# Side-chain replacements in a minibinder against a TetR family regulator

The starting design was a helical minibinder of 65 residues, docked mainly through its first helix against a TetR family transcriptional regulator from *Desulfatibacillum*.

Target sequence: MSNQGLSSPEINRKRILEAARSLILNEGMEALSMRKLAQESGLALRTIYNLFGAKEHVVLAIFEQGTEGIEKALDDVERAMCEGEWQPSYYIILLRAMEKVFFDNQKLLKPAIQASASLHRMGSGAAHEMHQRRTQKFLNTLNTAVDKELLWGDVDLETAAILMYRNYFSVAALWAEGELSDRDLVVQGRYNILTIIHTFVRDPVRQKKALDLLRELKEQ

Starting binder sequence: MKKPSIETLVELAQAFAHALQSFNEDAFTDPTFKDAEDYLREDYPDASEDEVKEVMKRLRERLGA

Structure prediction before any mutation:
């Protein structure tokens, strides 16, 4: 019964998510059902319903797993701000890594992004909590940058953080639906961050750097 | 534009490696460290070979590889 370091629901959750990822990768999103998850995980159907409620929440959890690194990475960017060497390009680090994650894992992440977007529109508490937590990570970096006098602080930083995260997620959702190309994801995602940061940067040299990064995207 | 310090480059490489963690159930892997190294070389082409090696050495020590 007891696991070395994990509770029984945590073990079951991990088994369900491993089964779901395998099903999507090997058989496609259409193969995913709560019954098929029970078969592949070796768990009772009721257990899966108790932990997730619907297959869309299983897929939301896959999205969360596939992109969980962004939260630690934002902490690292914030730490770099504390050292006084921050540049607008430091947010682009995160986007480059996320672009690679998305492109390398399209079979899992495209349906996962679509499920996250759908659940968010439907008012899912789990989807709201995940998006809010990640928005807060962006806000923490903006607050630190203001404390370090890198950004103007007499503006609504919460709205800025909301837009940095929400706009990027919207671009990713359109990409996942096939409406935007891989290049569109890169260009629009980076424009979102750079135009917001360019507006708030106090230092003219760093502000010009943000503009130069936007110019470079045009050339690509 | 001034090149970042070695310590800042380590923080940036760490940020990149952390963001790449996708479905990562275990420790960081050699492909992840290679991707972080490629990032450093692409974005900071003025960093010397010795500087990149030092950054990667410190990154591996931090992340337990």

The binder's first helix lay along the target's Ala73, Asp76, Ile93 and Ala97. The following loop placed binder Phe23 among target residues including Ile62 and Leu108, while the second helix formed salt bridges with target Arg96 and Lys100. All structures and outcomes here are model predictions, and experiments might show otherwise. Each candidate was compared with the working design, the best obtained up to that point.

## E11D, F16Y, S22G and D35S

Binder Glu11 paired with target Arg79 but lay near the acidic Asp76 and Glu83. Binder Phe16 rested on target Ile93, Arg96 and Ala97, Ser22 on target Gly66, and Asp35 paired with target Lys100. The predicted outcome of replacing all four was a gain in binding, and this candidate became the working design.

The shorter Asp11 kept its salt bridge while avoiding target Asp76, which may have eased repulsion. Tyr16 retained the earlier packing, whereas Gly22 and Ser35 only grazed the target. No replacement could be credited individually.

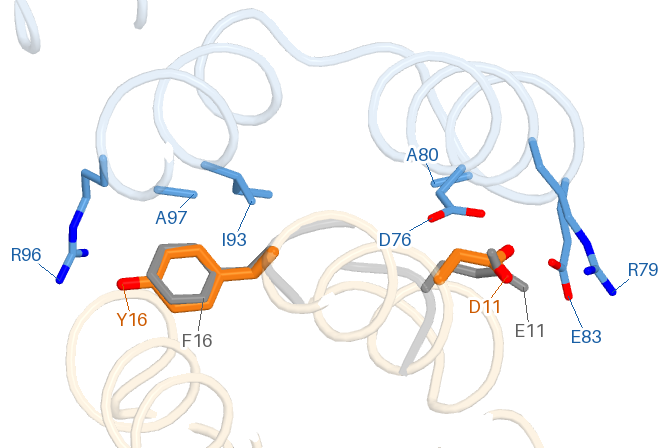
E11D and F16Y near target Arg79 and Ile93, with old side chains in gray, new ones in orange and target residues in blue. Dashes in these pictures mark polar contacts in a single prediction; the text goes by what most predictions agree on, which may be fewer bonds.

## Q21D and Y39D

Binder Gln21 brushed target Lys72, and Tyr39 lay against target Ile93 and Arg96. Modelled in complex, the variant seemed no different as a binder, and the working design stood.

Asp21 made no lasting contact, but Asp39 paired with target Arg96, perhaps compensating for the lost ring.

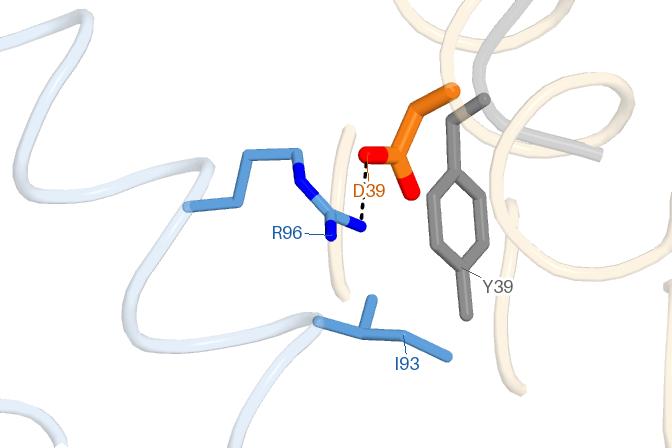
Y39D beside target Ile93 and Arg96.

## E7L, L12I, A19L and E42D

Binder Glu7 lay near target Glu83, and Leu12 against target Ala80, Tyr90 and Ile93. Binder Ala19 lightly touched the surface around target Ile70 and Ala97, while Glu42 paired with target Arg96. These replacements were predicted to hurt binding greatly and were discarded.

The pose shifted. Leu19 pressed on target Ile70, Ala97 and Met98, Ile12 kept only target Ile93, and Leu7 and Asp42 had no stable partners. Extra bulk at position 19 may have displaced the helix.

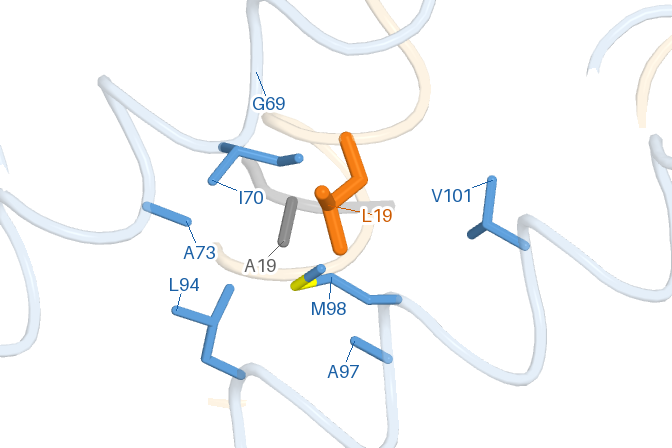
A19L among target Ile70, Ala97 and Met98.

## A15N, F23H, Y39R and Y44L

Binder Ala15 sat against target Ala73 and Asp76, and Phe23 occupied the pocket around target Ile62 and Leu108. Binder Tyr39 covered target Ile93 and Arg96, and Tyr44 skimmed target Ser89, Tyr90 and Ile93. Once all four were replaced, the predicted interaction weakened sharply, and the candidate was dropped.

The complex could not be modelled reliably, so contacts offered no explanation.

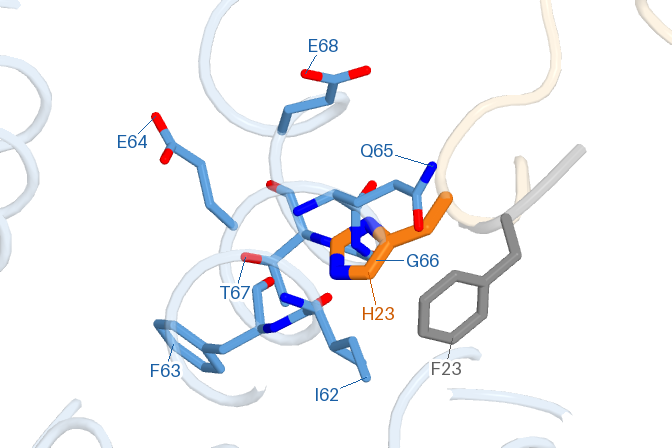
F23H near target Ile62, Gln65 and Gly66, with the variant laid onto the earlier pose.

## A19Y and E25D

Binder Ala19 faced target Ile70 and Ala97, while Glu25 grazed target Lys14 and Gln65. The computed outcome was a loss of binding, leaving the working design unchanged.

The binder docked differently, with Tyr19 against target Ala73, Asp76, Ile93 and Ala97, and Asp25 unengaged. The original pose probably lacked room for the ring.

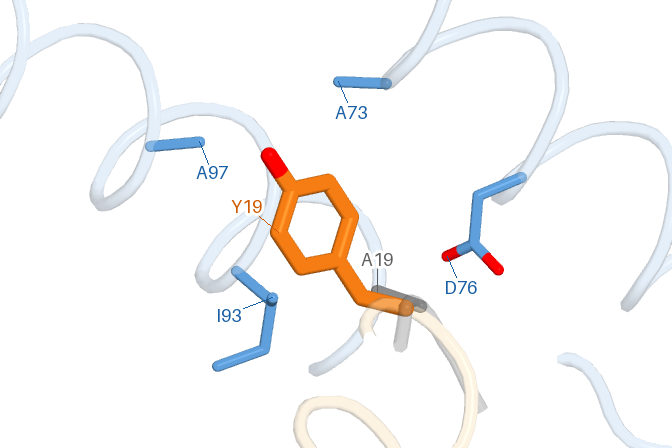
A19Y near target Ala73, Ile93 and Ala97, with the old binder laid onto the new pose.

## L12F, A15Q, L20R and E42N

Binder Leu12 and Ala15 lay against target Ile93 and Asp76 respectively, Leu20 against target Ala97 and Lys100, and Glu42 paired with target Arg96. The modelled variant seemed a much weaker binder and was set aside.

Gln15 hydrogen-bonded to the backbone of target Tyr90, and Arg20 paired with target Asp104. However, Phe12 lost target Ala80, Arg20 lost target Ala97, and Asn42 held no partner. The new polar bonds apparently could not offset these losses.

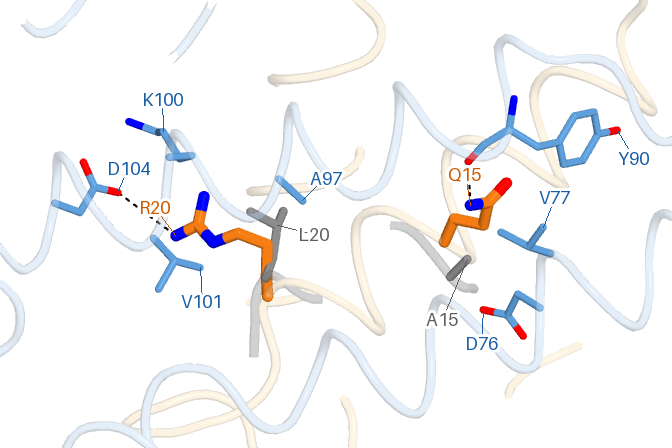
A15Q and L20R near target Asp76, Tyr90, Lys100 and Asp104.

## L12I, Y16Q, F23S and Y39R

Binder Leu12, Tyr16 and Tyr39 all leaned on target Ile93, while Phe23 occupied its pocket. This combination was predicted to impair binding severely and was not kept.

Ser23 scarcely reached the target, Ile12 lost target Ala80, and Gln16 retained only target Ile93. Arg39 brought positive charge beside target Arg96, whose salt bridge with binder Glu42 disappeared. Lost packing and repulsion plausibly both contributed.

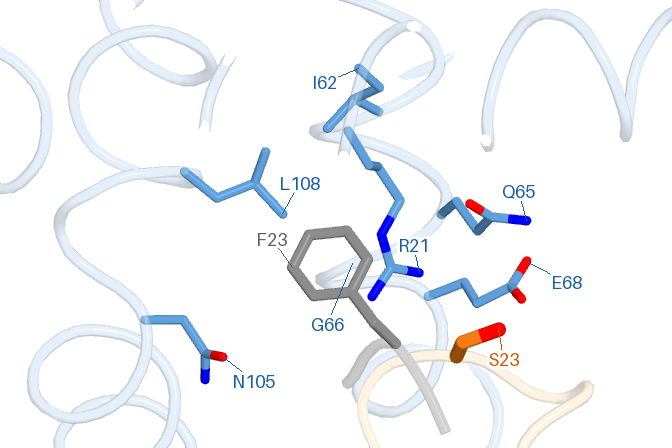
F23S near target Ile62, Gln65 and Leu108.

## A19R and E42I

Binder Ala19 faced a largely nonpolar target surface, and Glu42 paired with target Arg96. With both replacements introduced, the computed interaction weakened greatly, and neither was retained.

No dependable pose emerged. A long, charged arginine would probably suit that close, nonpolar surface poorly, and isoleucine cannot form a salt bridge.

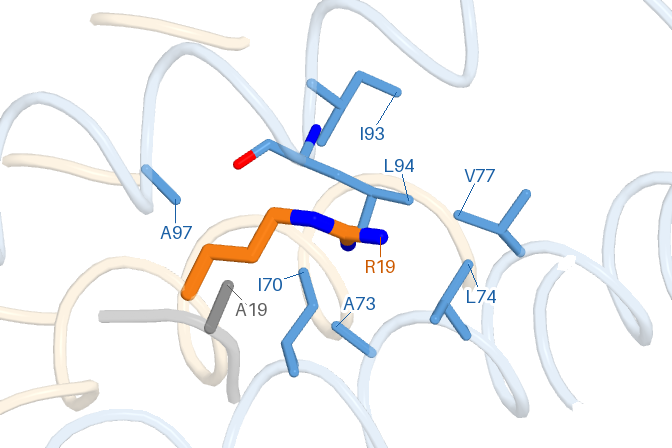
A19R near target Ile70, Leu94 and Ala97, with the variant laid onto the earlier pose.

## F23L and E42T

Binder Phe23 spanned target Arg21, Ile62, Gln65, Gly66, Asn105, Leu108 and Leu109, while Glu42 paired with target Arg96. The predicted outcome was a large loss of binding, so the working design stood.

Leu23 reached only target Gly66, Asn105 and Leu108, and Thr42 touched target Arg96 without charge pairing. Hydrophobicity alone may be insufficient in this pocket, although the lost salt bridge could also be responsible.

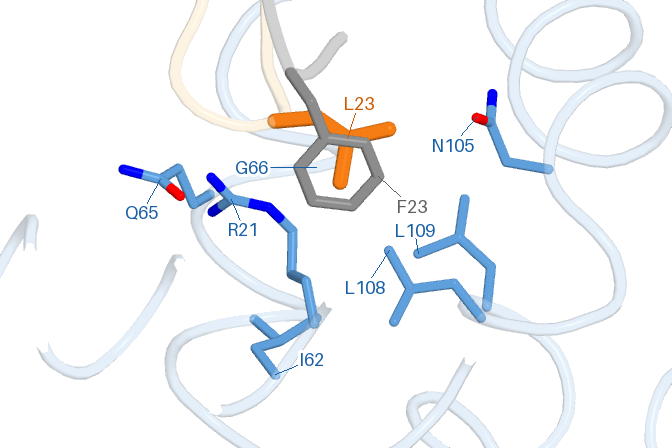
F23L among target Ile62, Gly66, Asn105 and Leu108.

## G22Y and F23H

Binder Gly22 lightly touched target Gln65, Gly66 and Val101, beside the pocket holding Phe23. In the model, this variant seemed a far weaker binder, and it was discarded.

The pose changed, with Tyr22 hydrogen-bonding to target Glu83 and His23 to target Asp76. Leaving the pocket presumably cost more than these bonds returned.

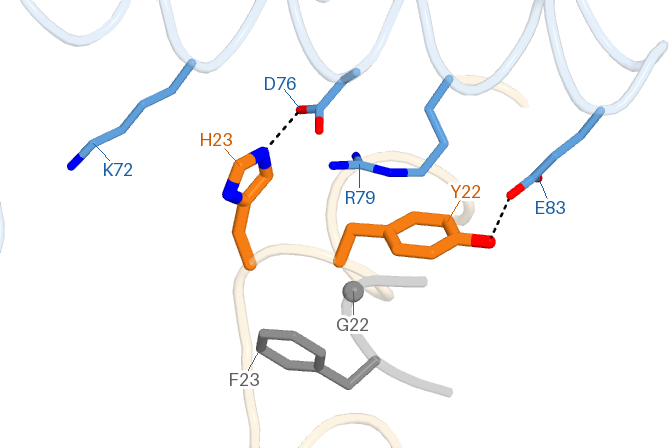
F23H and G22Y near target Asp76 and Glu83, with the old binder laid onto the new pose.

## D43R and K53Q

Binder Asp43 paired with target Arg96, whereas Lys53 had no regular target contact. The replacements were predicted to leave binding essentially unchanged and were not adopted.

Arg43 hydrogen-bonded to target Ser89, and Gln53 remained unengaged. The salt bridge at position 43 therefore appeared replaceable, perhaps because binder Glu42 could still serve that role.

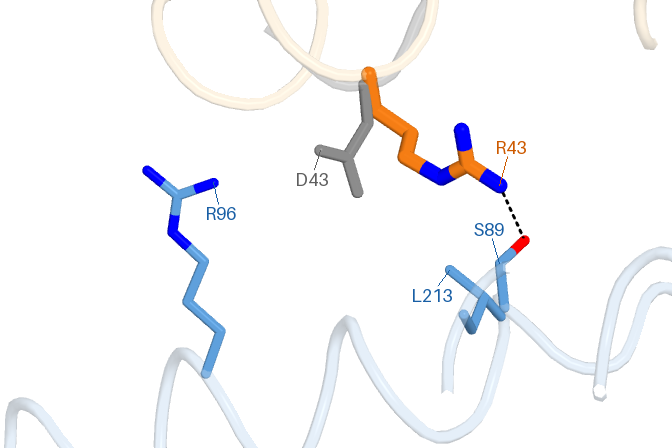
D43R near target Ser89 and Arg96.

## G22H and F23M

Binder Gly22 bordered target Gly66, and Phe23 filled the adjoining pocket. Once both were replaced, the modelled interaction weakened, and the candidate was dropped.

Met23 preserved much of the packing but missed target Asn105 and Leu109, while His22 merely brushed target Asn105. Flexible methionine may be only a partial substitute for the ring.

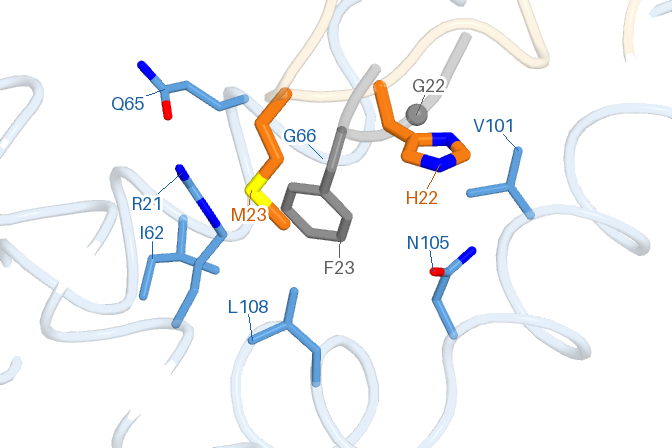
F23M and G22H near target Ile62, Asn105 and Leu108.

## L20Q and G22S

Binder Leu20 rested on target Ala97 and Lys100, and Gly22 lay near target Gly66. The computed outcome was a large loss of binding, and neither replacement was kept.

Ser22, restored from the starting design, hydrogen-bonded to the backbone of target Gly66, but Gln20 made no lasting contact. Losing leucine's nonpolar packing was the likelier cause, though it was not isolated.

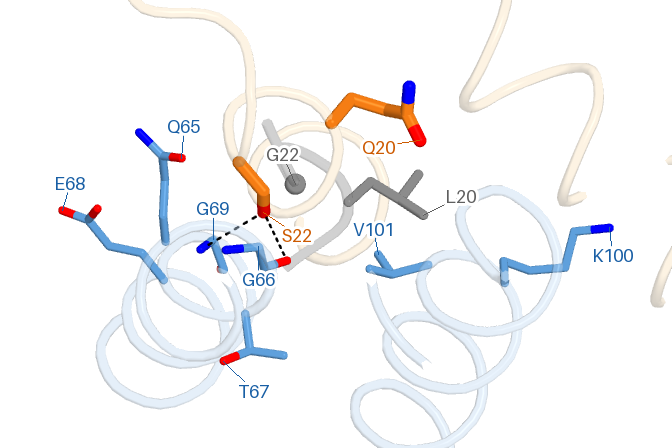
G22S and L20Q near target Gly66 and Lys100.

## M1L and E25K

Binder Met1 lay against target Gln87, Val205 and Arg206, and Glu25 grazed target Lys14 and Gln65. The modelled variant seemed a stronger binder and became the working design.

Leu1 kept those contacts and added target Lys209, while Lys25 formed a salt bridge with target Glu68. Binder Tyr44 also engaged target Ser89 and Tyr90. Better terminal packing and complementary charge may both have helped.

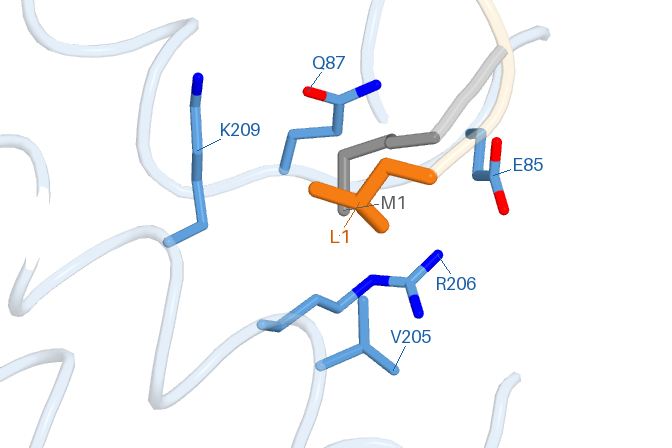
M1L among target Gln87, Val205, Arg206 and Lys209.

## K2I, F23E, K25Y and D43A

Binder Lys2 hydrogen-bonded through backbone to target Glu85 and Gln87, and Phe23 occupied its pocket. Binder Lys25 and Asp43 paired with target Glu68 and Arg96 respectively. These replacements were predicted to hurt binding greatly and were discarded.

Glu23 lay outside the pocket beside the like-charged target Glu68, both salt bridges vanished, and Ile2 lost the hydrogen bonds. Any of these could have contributed.

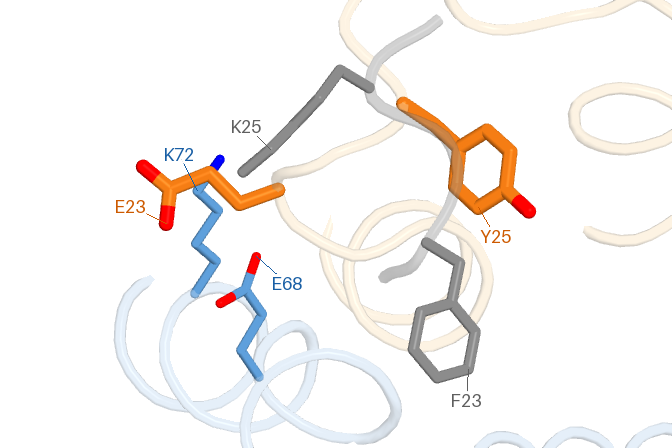
F23E and K25Y near target Glu68 and Lys72, with the old binder laid onto the new pose.

## The resulting design

The best design carried M1L, E11D, F16Y, S22G, E25K and D35S. It was predicted to bind far better than the starting design, with a confidently modelled interface.

Final binder sequence: LKKPSIETLVDLAQAYAHALQGFNKDAFTDPTFKSAEDYLREDYPDASEDEVKEVMKRLRERLGA

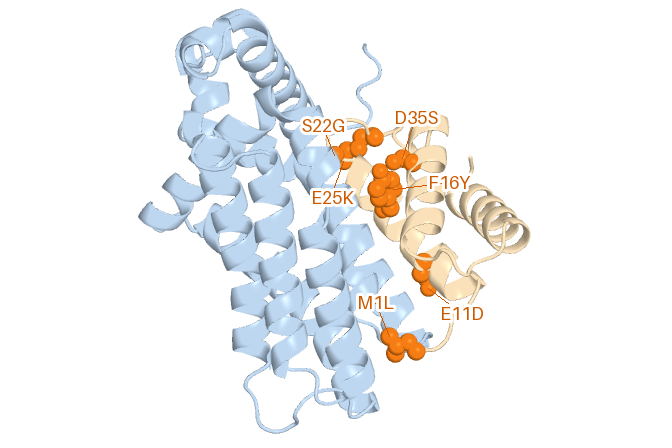
The final complex, with the target in pale blue, the binder in pale orange and side chains differing from the start as orange spheres.

## What the target asks of a binder

Because replacements always came in groups, preferences at single positions remained inferences. The predictions favored phenylalanine at binder position 23, in the pocket around target Ile62 and Leu108, since every candidate replacing it fared worse. Along the first helix, they favored leucines at 12 and 20, an aromatic ring at 16, and small alanines at 15 and 19, where the helix approached the target closely.

Around this core, the models favored binder Asp11 opposite target Arg79, Lys25 opposite target Glu68, Glu42 opposite target Arg96, and Leu1 against target Val205. Binder Gln14 and His18 supplied hydrogen bonds to target Asp76 but were never varied. Binder positions 21, 43 and 53 tolerated the paired changes tried, and position 39 accepted aspartate. The predictions argued against bulk at binder positions 15 and 19, arginine at 39, and trading nonpolar packing for new polar bonds.